# Mutating a nanobody against a Sphingomonadaceae recombinase

The target is a recombinase from Sphingomonadaceae, possibly just one domain of it: MPTAAVRRYWDWLPSVCVLCGGEAVIHHIMHVNYQRISKDDWLVAPLCPQHHNMGNDSVHALGGERPFLARHGVDLVHWSILNRHKYEIGR

The starting nanobody, numbered sequentially along its chain, is: DVQLVESGGGLVQPGGSLRLSCAASESIFSIYVIAWYRQGPGEQRELVAVIDSDGTAYYADSVKGRFTISRDNAKNMVYLLMSNLRPEDTAVYYCNRDESDPWGQGTQVTVSS

Structure prediction before any mutation:
């Protein structure tokens, strides 16, 4: 149940998978600086179901954002942090 | 843990310049984005400038064209060059990588004639 502010942020983000461009859902970043974090609605990236949790190459199946980066060349932690700052500073 | 320490503040006249420094305590493999914030008297902390790991920079409208953020990853440093300073730029300036990290002491910038 995201706040109105979080919903506005999620609506501002691209609605397509960071990796493949397909229709996406919100993935909450699991690790920052090698530490597992609690879900943070402001540290997110859009991923299609396959790359989120349904495929063998998904961020959940690979065990987090670092293995996902190694596998696909896409840095979800960096993406999420950068877009949070871009939204905050002026989009 | 990486700690960030701000320095370089001071008293300057309107129209003057200062360069703020943000020193990281260790090599910054895990530092993707560094941001400068400021908090003026009685104001909430506001984001001023952001620099990505590749040097790409973003600025708040209030400082575009006057401030330049840069980084030197070999020295674990991020800089904020402030030019054409105005009284409205008076604030304590902080650098941080993530708002969930502890804030440092900051560095005071005072712009007054």
């Amino acid at each position: 149940m995201p706040t109105a502010a979080v919903r506005r942020y999620w609506d501002w983000l691209p609605s397509v998978c960071v990796l493949c461009g397909g229709e996406a859902v919100i993935h909450h970043i699991m690790h920052v600086n090698y530490q597992r974090i609690s879900k943070d609605d402001w540290l997110v990236a859009p991923l299609c179901p396959q790359h989120h949790n349904m495929g063998n190459d998904s961020v959940h199946a690979l065990g987090g954002e670092r293995p996902f980066l190694a596998r696909h060349g896409v840095d979800l932690v960096h993406w999420s942090i950068l877009n949070r700052h871009k939204y905050e500073i002026g989009r | 843990d990486v700690q960030l320490v701000e320095s370089g503040g001071g008293l300057v006249q309107p129209g003057g310049s200062l360069r703020l420094s943000c020193a990281a305590s260790e090599s910054i493999f895990s530092i993707y984005v560094i941001a400068w914030y400021r908090q003026g008297p009685g104001e909430q902390r506001e984001l001023v400038a952001v620099i990505d790991s590749d040097g790409t920079a973003y600025y708040a409208d209030s400082v575009k064209g006057r401030f330049t953020i840069s980084r030197d990853n070999a020295k674990n440093m991020v800089y904020l060059l402030m030019s054409n300073l105005r009284p409205e730029d008076t604030a304590v300036y902080y650098c941080n990588r993530d708002e969930s990290d502890p804030w440092g002491q900051g560095t005071q910038v005072t712009v007054s004639s």

Everything said here about structures and binding comes from computed predictions, not measurements.

## S53R/E99R

Is it true that S53R/E99R would impair predicted recognition of the target? No, recognition is predicted to improve, and this variant becomes the baseline.

In the binder's CDR2, Ser53 only grazes target His78, whereas Arg53 packs against it and forms a salt bridge with target Asp75. In CDR3, Glu99 sits near the like charge of target Glu88, and arginine replaces that repulsion with packing and a salt bridge. Better charge matching probably explains the gain, though neither mutation can take the credit alone.

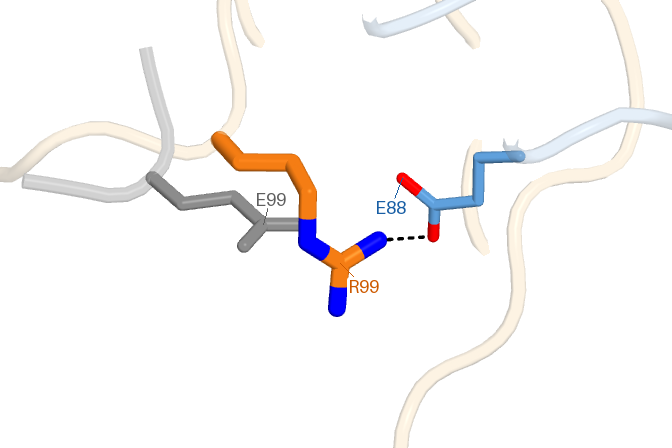
E99R beside target Glu88, with the old side chain in gray, the new one in orange and target residues in blue. Only one of the repeated predictions is pictured each time, with dashes for its possible hydrogen bonds; the text follows the consensus of the predictions, so the two can differ.

## D52E/R99F

How would predicted affinity compare if the baseline carried D52E/R99F? It would be far lower, with no reliable binding pose.

The binder's Asp52, in CDR2, hydrogen-bonds to target His78 and packs against Leu82, and glutamate pushes its acidic group farther out. Phenylalanine at binder position 99 cannot form a salt bridge with target Glu88. Either change could be responsible.

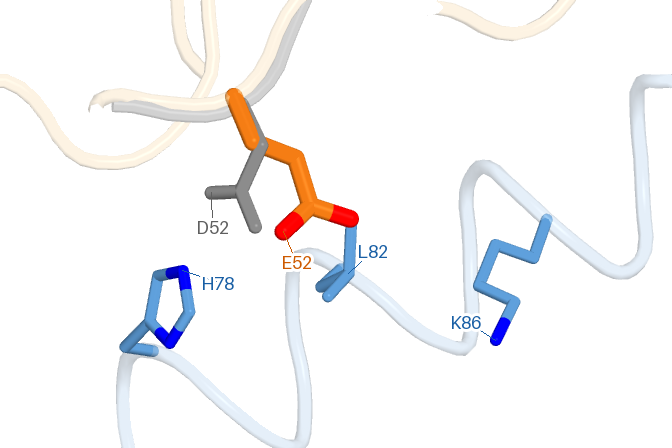
D52E laid onto the earlier pose, near target His78, Leu82 and Lys86.

## D98F/R99E

What happens to predicted binding with D98F/R99E? It falls steeply, and the complex has no dependable pose.

The binder's Asp98, in CDR3, now only brushes target Ile81 and His85, and phenylalanine adds considerable bulk there. R99E returns a negative charge to the position facing target Glu88. That repulsion may contribute, but the two effects cannot be separated.

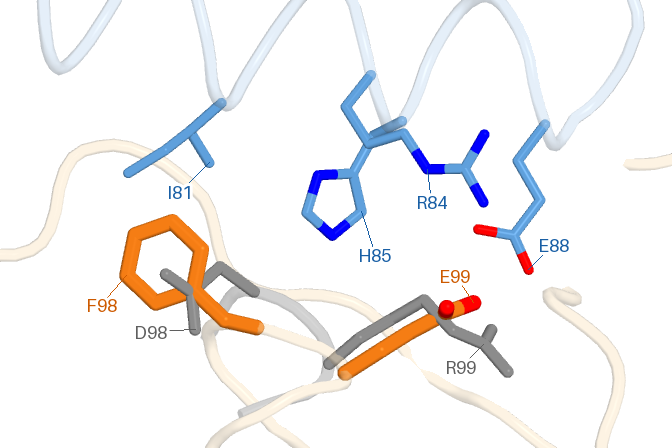
D98F/R99E laid onto the earlier pose, with target Ile81, Arg84, His85 and Glu88.

## Y32I/Y58N

Consider Y32I/Y58N: does predicted binding drop? Yes, sharply, and no convincing pose emerges.

The binder's Tyr32, in CDR1, makes only slight contact with target Ile81. Its Tyr58, in CDR2, lies against target Lys86, Ile89 and Arg91. A small, polar asparagine is unlikely to cover the same surface as that ring, making Y58N the likelier cause, though it is not tested alone.

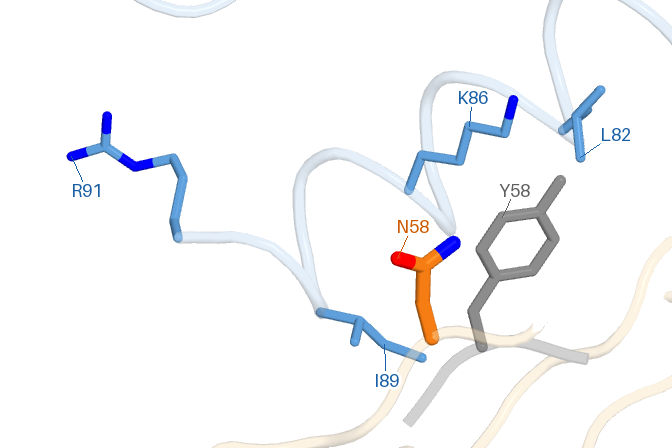
Y58N near target Leu82, Lys86, Ile89 and Arg91.

## D52E

D52E by itself would impair predicted recognition. True? True: predicted recognition is far worse, and the pose becomes uncertain.

Glutamate keeps the charge of the binder's Asp52 and adds just one methylene group. The hydrogen bond to target His78 and the packing against Leu82 therefore seem to depend on precise geometry. This mutation is enough to account for the D52E/R99F result, leaving the effect of R99F unknown.

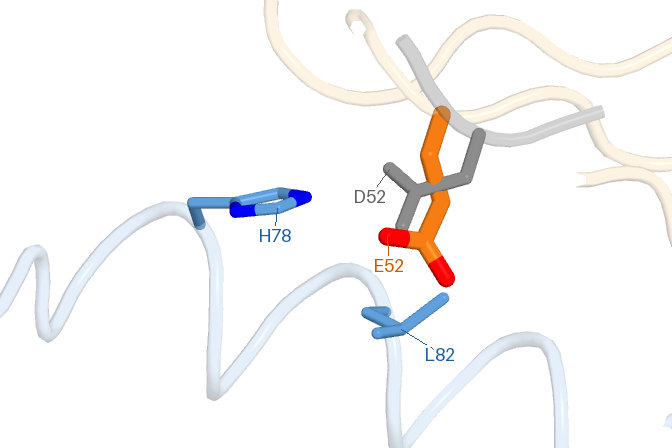
D52E beside target His78 and Leu82.

## V33H/A35Y

Imagine the baseline with V33H/A35Y: how would its affinity compare? It is predicted to be much lower, without a trustworthy pose.

Both positions are in the binder's CDR1. Val33 nestles against Ile81, Leu82 and His85 on the target helix, while Ala35 just reaches His85. Histidine and tyrosine are larger and more polar, so together they plausibly crowd a patch that suits small, nonpolar side chains.

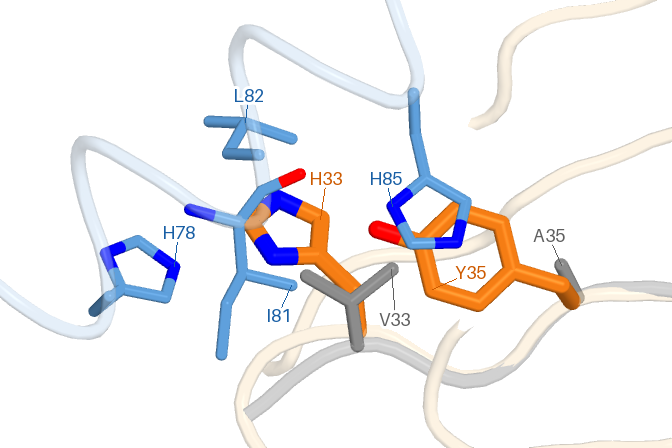
V33H/A35Y laid onto the earlier pose, facing target His78, Ile81, Leu82 and His85.

## Y58W/Y59H

Where does predicted binding go with Y58W/Y59H? It goes a long way down, and no pose is well supported.

The binder's Tyr58 rests on target Lys86, Ile89 and Arg91, while its CDR2 neighbor Tyr59 hardly meets Ile89. Tryptophan is still aromatic, but its larger, differently shaped ring system may not fit Tyr58's place. An effect of His59 cannot be excluded.

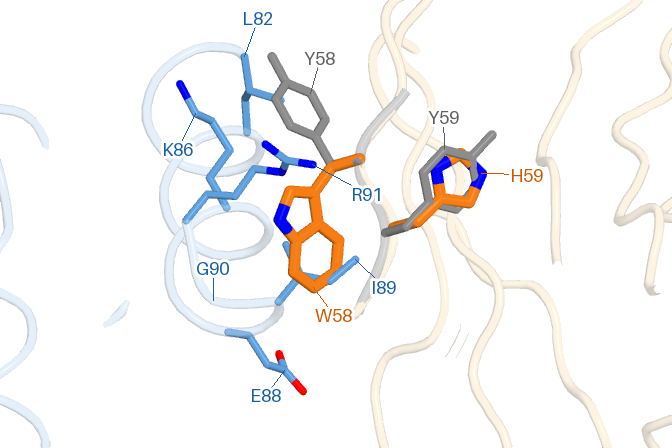
Y58W/Y59H laid onto the earlier pose, with target Leu82, Lys86, Glu88, Ile89, Gly90 and Arg91.

## D52Y/R97H

Take D52Y/R97H: does binding drop in the prediction? Yes, heavily, leaving no credible pose.

A bulky tyrosine replaces the binder's Asp52, the partner of target His78 and Leu82. Arg97, in the binder's CDR3, has only glancing contacts with target Asn33, Ile81 and His85. Given how sensitive position 52 is to glutamate, D52Y is the natural suspect, and little can be concluded about His97.

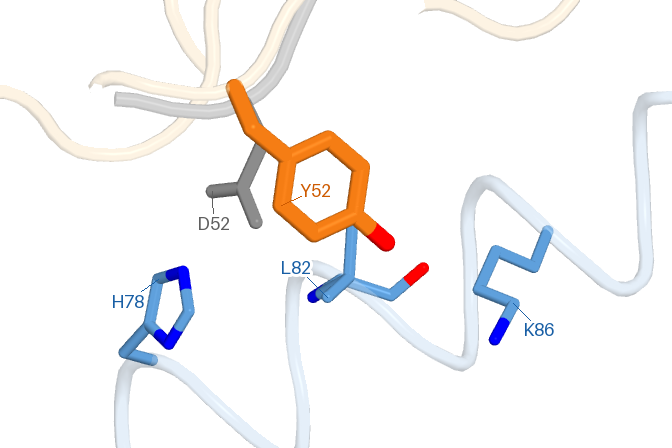
D52Y laid onto the earlier pose, near target His78, Leu82 and Lys86.

## Y32G/R97Y

Is it true that Y32G/R97Y would weaken predicted recognition? No, it is predicted to strengthen it, and both mutations join the baseline.

At binder position 32, tyrosine's faint contact with target Ile81 gives way to glycine's faint contact with His78, so the ring appears dispensable. At binder position 97, arginine only skims the target, but tyrosine hydrogen-bonds to Asn33 in a target loop. That bond is a plausible source of the gain, although glycine may also help by freeing space or loosening CDR1.

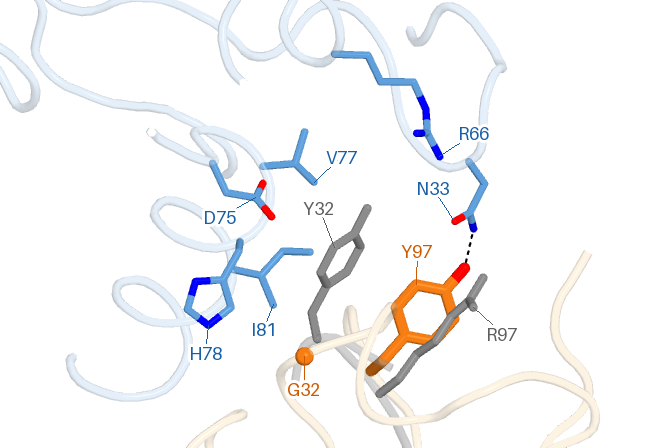
R97Y and Y32G, with target Asn33, Arg66, Asp75, Val77, His78 and Ile81.

## V50I/D52N

How would a version differing only by V50I/D52N compare in affinity? Its predicted affinity is far lower, and its placement on the target is unreliable.

The binder's Val50, in CDR2, packs against target His85, and isoleucine adds a carbon there. Asparagine keeps roughly the size of the binder's Asp52 but loses the charge and changes the hydrogen bonding on offer to target His78. Both look conservative, yet at least one appears to upset a close fit.

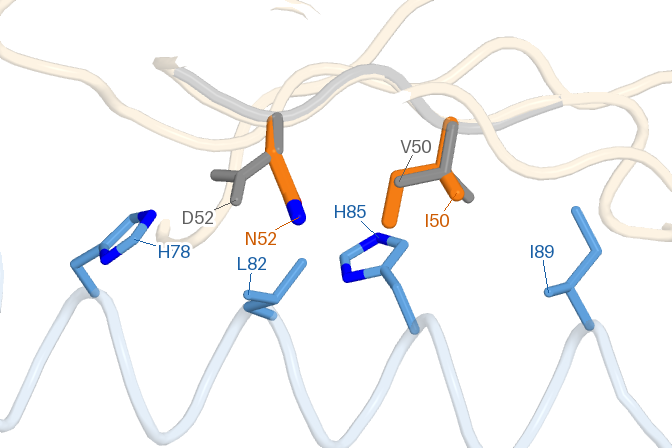
D52N and V50I laid onto the earlier pose, with target His78, Leu82, His85 and Ile89.

## I34M

What does I34M do to predicted binding? It raises it, and Met34 is carried into the baseline.

Neither isoleucine nor methionine at this position in the binder's CDR1 makes steady contact with the target. The changes appear elsewhere: the binder's Tyr97 gains packing against target Ile81 and a backbone hydrogen bond to His85, while its Arg99 stops packing against Glu88 but keeps the salt bridge. Methionine may alter the nanobody's internal packing enough to seat CDR3 better.

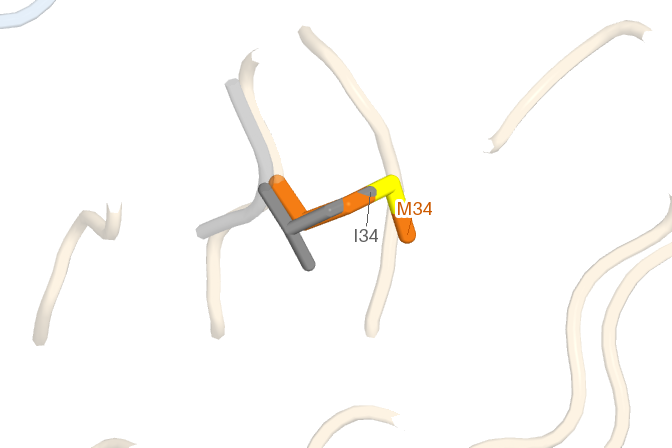
I34M, with no target residue close enough to be drawn.

## I31S/Y59S

Now I31S/Y59S: does predicted binding drop? Yes, by a wide margin.

The binder's Ile31, in CDR1, lightly touches target Val32, His78 and Ile81, and serine keeps the touches on His78 and Ile81. At binder position 59, tyrosine and serine both merely graze target Ile89. These contacts do not explain so large a loss. The larger side chains may help support the binder's own loops.

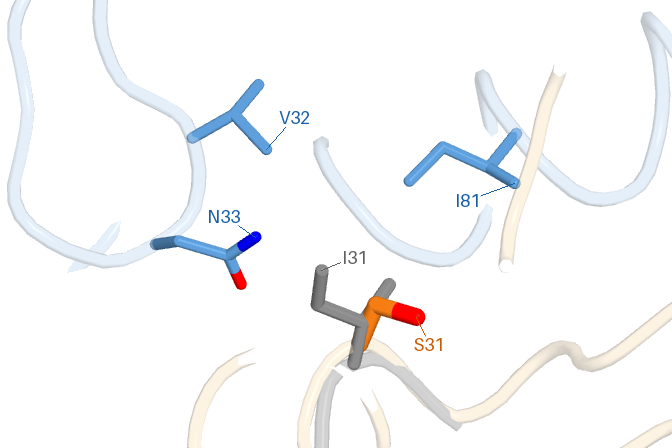
I31S near target Val32, Asn33 and Ile81.

## V50L/Y58E

V50L/Y58E would impair predicted recognition. True? True, and the predicted loss is large.

Leucine at binder position 50 keeps valine's packing on target His85 and also reaches Ile89. Glutamate at binder position 58 still meets Ile89 but loses tyrosine's packing on target Lys86, and forms no salt bridge with it despite the opposite charge. The missing ring may be the problem, or leucine may be too large, since an extra contact need not mean a better fit.

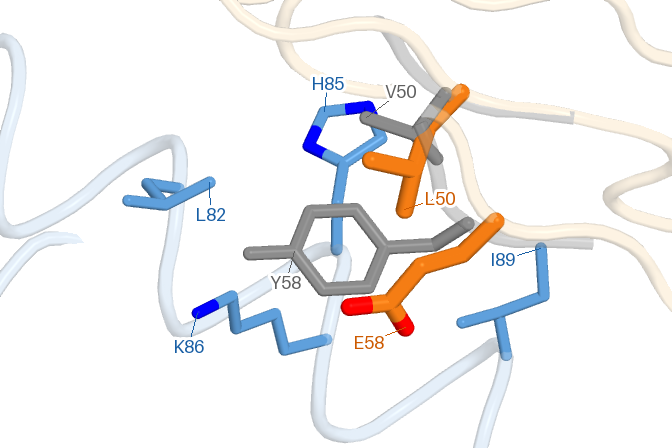
V50L/Y58E beside target Leu82, His85, Lys86 and Ile89.

## Y58A/R99K

Suppose the baseline gains only Y58A/R99K: how does its affinity compare? The prediction puts it much lower.

Alanine at binder position 58 gives up packing on target Lys86 and scarcely reaches Ile89. The binder's Lys99 keeps the salt bridge to target Glu88 but sits near the like charge of Arg84. Elsewhere, the binder's Val33 trades packing on target His85 for His78, and its Asp52 loses the hydrogen bond to His78. The pair seems to shift the binder along the helix.

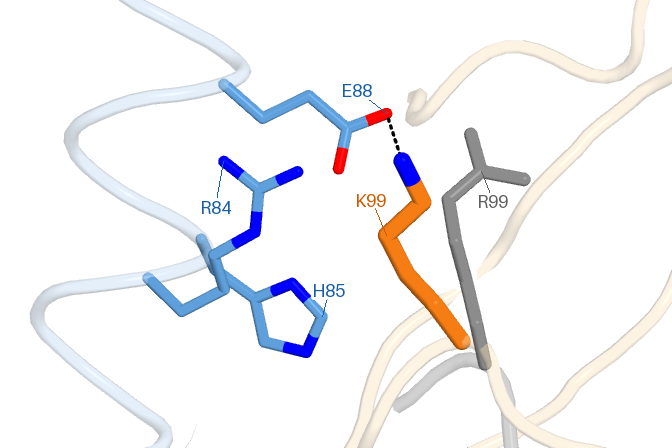
R99K near target Arg84, His85 and Glu88.

## G32D/D98E

What becomes of predicted binding with G32D/D98E? It declines greatly.

Aspartate at binder position 32 makes no steady target contact, where glycine grazed His78. The binder's Asp98 only brushed target Leu43, Ile81 and His85, whereas Glu98 packs on Ile81, and the binder's Val50 picks up Ile89. However, its Tyr97 loses both its packing on Ile81 and its backbone hydrogen bond to His85. The longer glutamate may displace its neighbor, though Asp32 could also reshape the nearby loop.

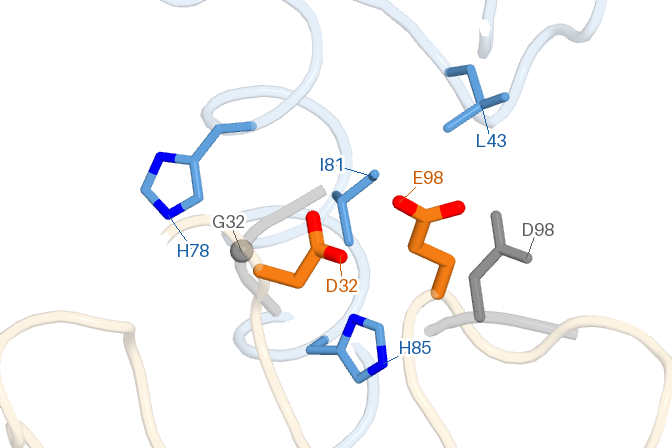
D98E and G32D, with target Leu43, His78, Ile81 and His85.

## V50M/R53Q

With V50M/R53Q, does predicted binding drop? Yes, severely, and the pose can no longer be trusted.

Methionine puts a longer chain where the binder's Val50 meets target His85. Glutamine removes the charge that lets the binder's Arg53, which also packs on target His78, form a salt bridge with Asp75. Crowding, the missing charge or both could explain the result.

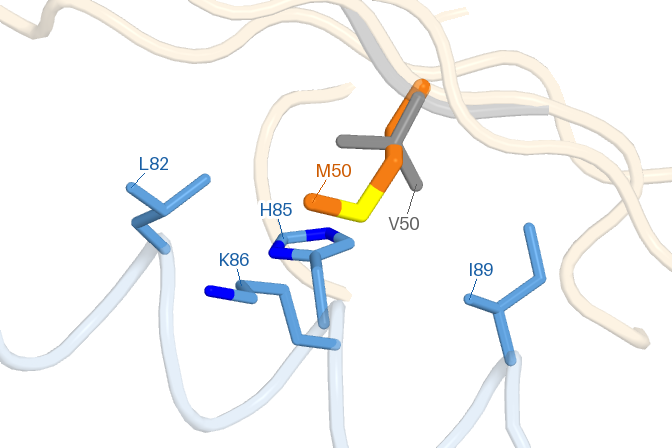
V50M laid onto the earlier pose, near target Leu82, His85, Lys86 and Ile89.

## S27H

Is it true that S27H would impair predicted recognition? No, predicted recognition stays about the same, and the baseline keeps its serine.

The binder's Ser27, in CDR1, just reaches target Asn33, while histidine packs against it. This added contact with a target loop apparently contributes little.

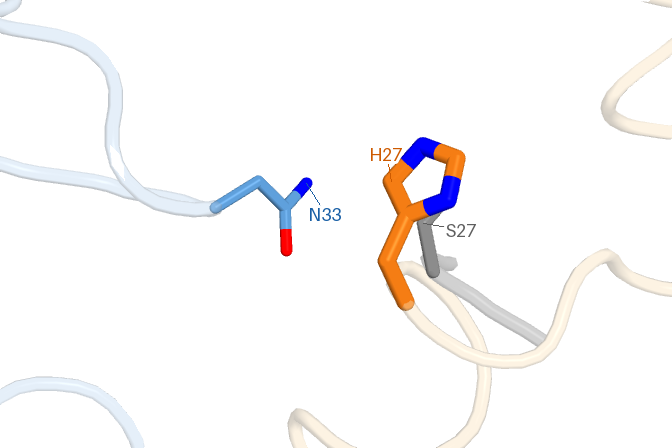
S27H beside target Asn33.

## What this target wants from a binder

The best design carries Y32G/I34M/S53R/R97Y/E99R. It is predicted to bind far better than the starting nanobody, with a confidently modelled interface.

Its sequence is: DVQLVESGGGLVQPGGSLRLSCAASESIFSIGVMAWYRQGPGEQRELVAVIDRDGTAYYADSVKGRFTISRDNAKNMVYLLMSNLRPEDTAVYYCNYDRSDPWGQGTQVTVSS

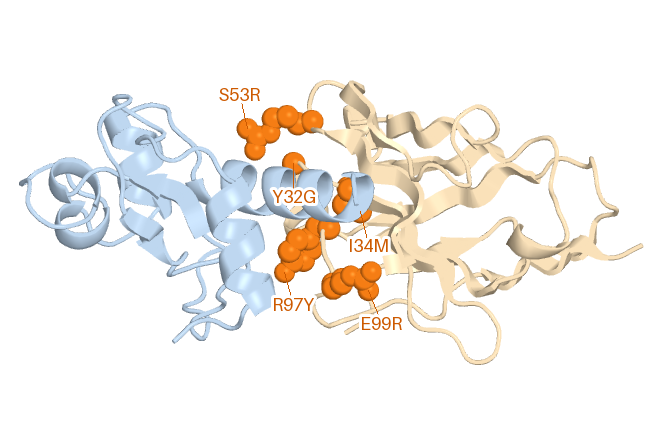
The whole final complex, with the target in pale blue, the binder in pale orange and the side chains that differ from the start as orange spheres.

The predictions favor a close fit along the target's helical face from His78 to Ile89. Compact, nonpolar side chains suit its middle: binder Val33 against target Ile81, Leu82 and His85, and binder Val50 against His85. Two binder framework residues, never mutated here, also contribute. Leu47 packs on target His85, Glu88 and Ile89, and Tyr37 hydrogen-bonds to His85.

Around that center, the predictions favor aspartate at binder position 52 for target His78 and Leu82, and arginines at 53 and 99 for target Asp75 and Glu88. They favor tyrosine at binder position 58 to cover target Lys86 and Ile89, and at 97 to pack on Ile81 while its backbone bonds to His85. Methionine at binder position 34 seems to help indirectly, and glycine is sufficient at 32.

The predictions argue against lengthening the binder's Asp52, enlarging its residues 33, 35, 50 or 98, replacing its Tyr58, or placing an acid opposite target Glu88. Only the first of these warnings rests on a mutation tested alone, so the others are less certain.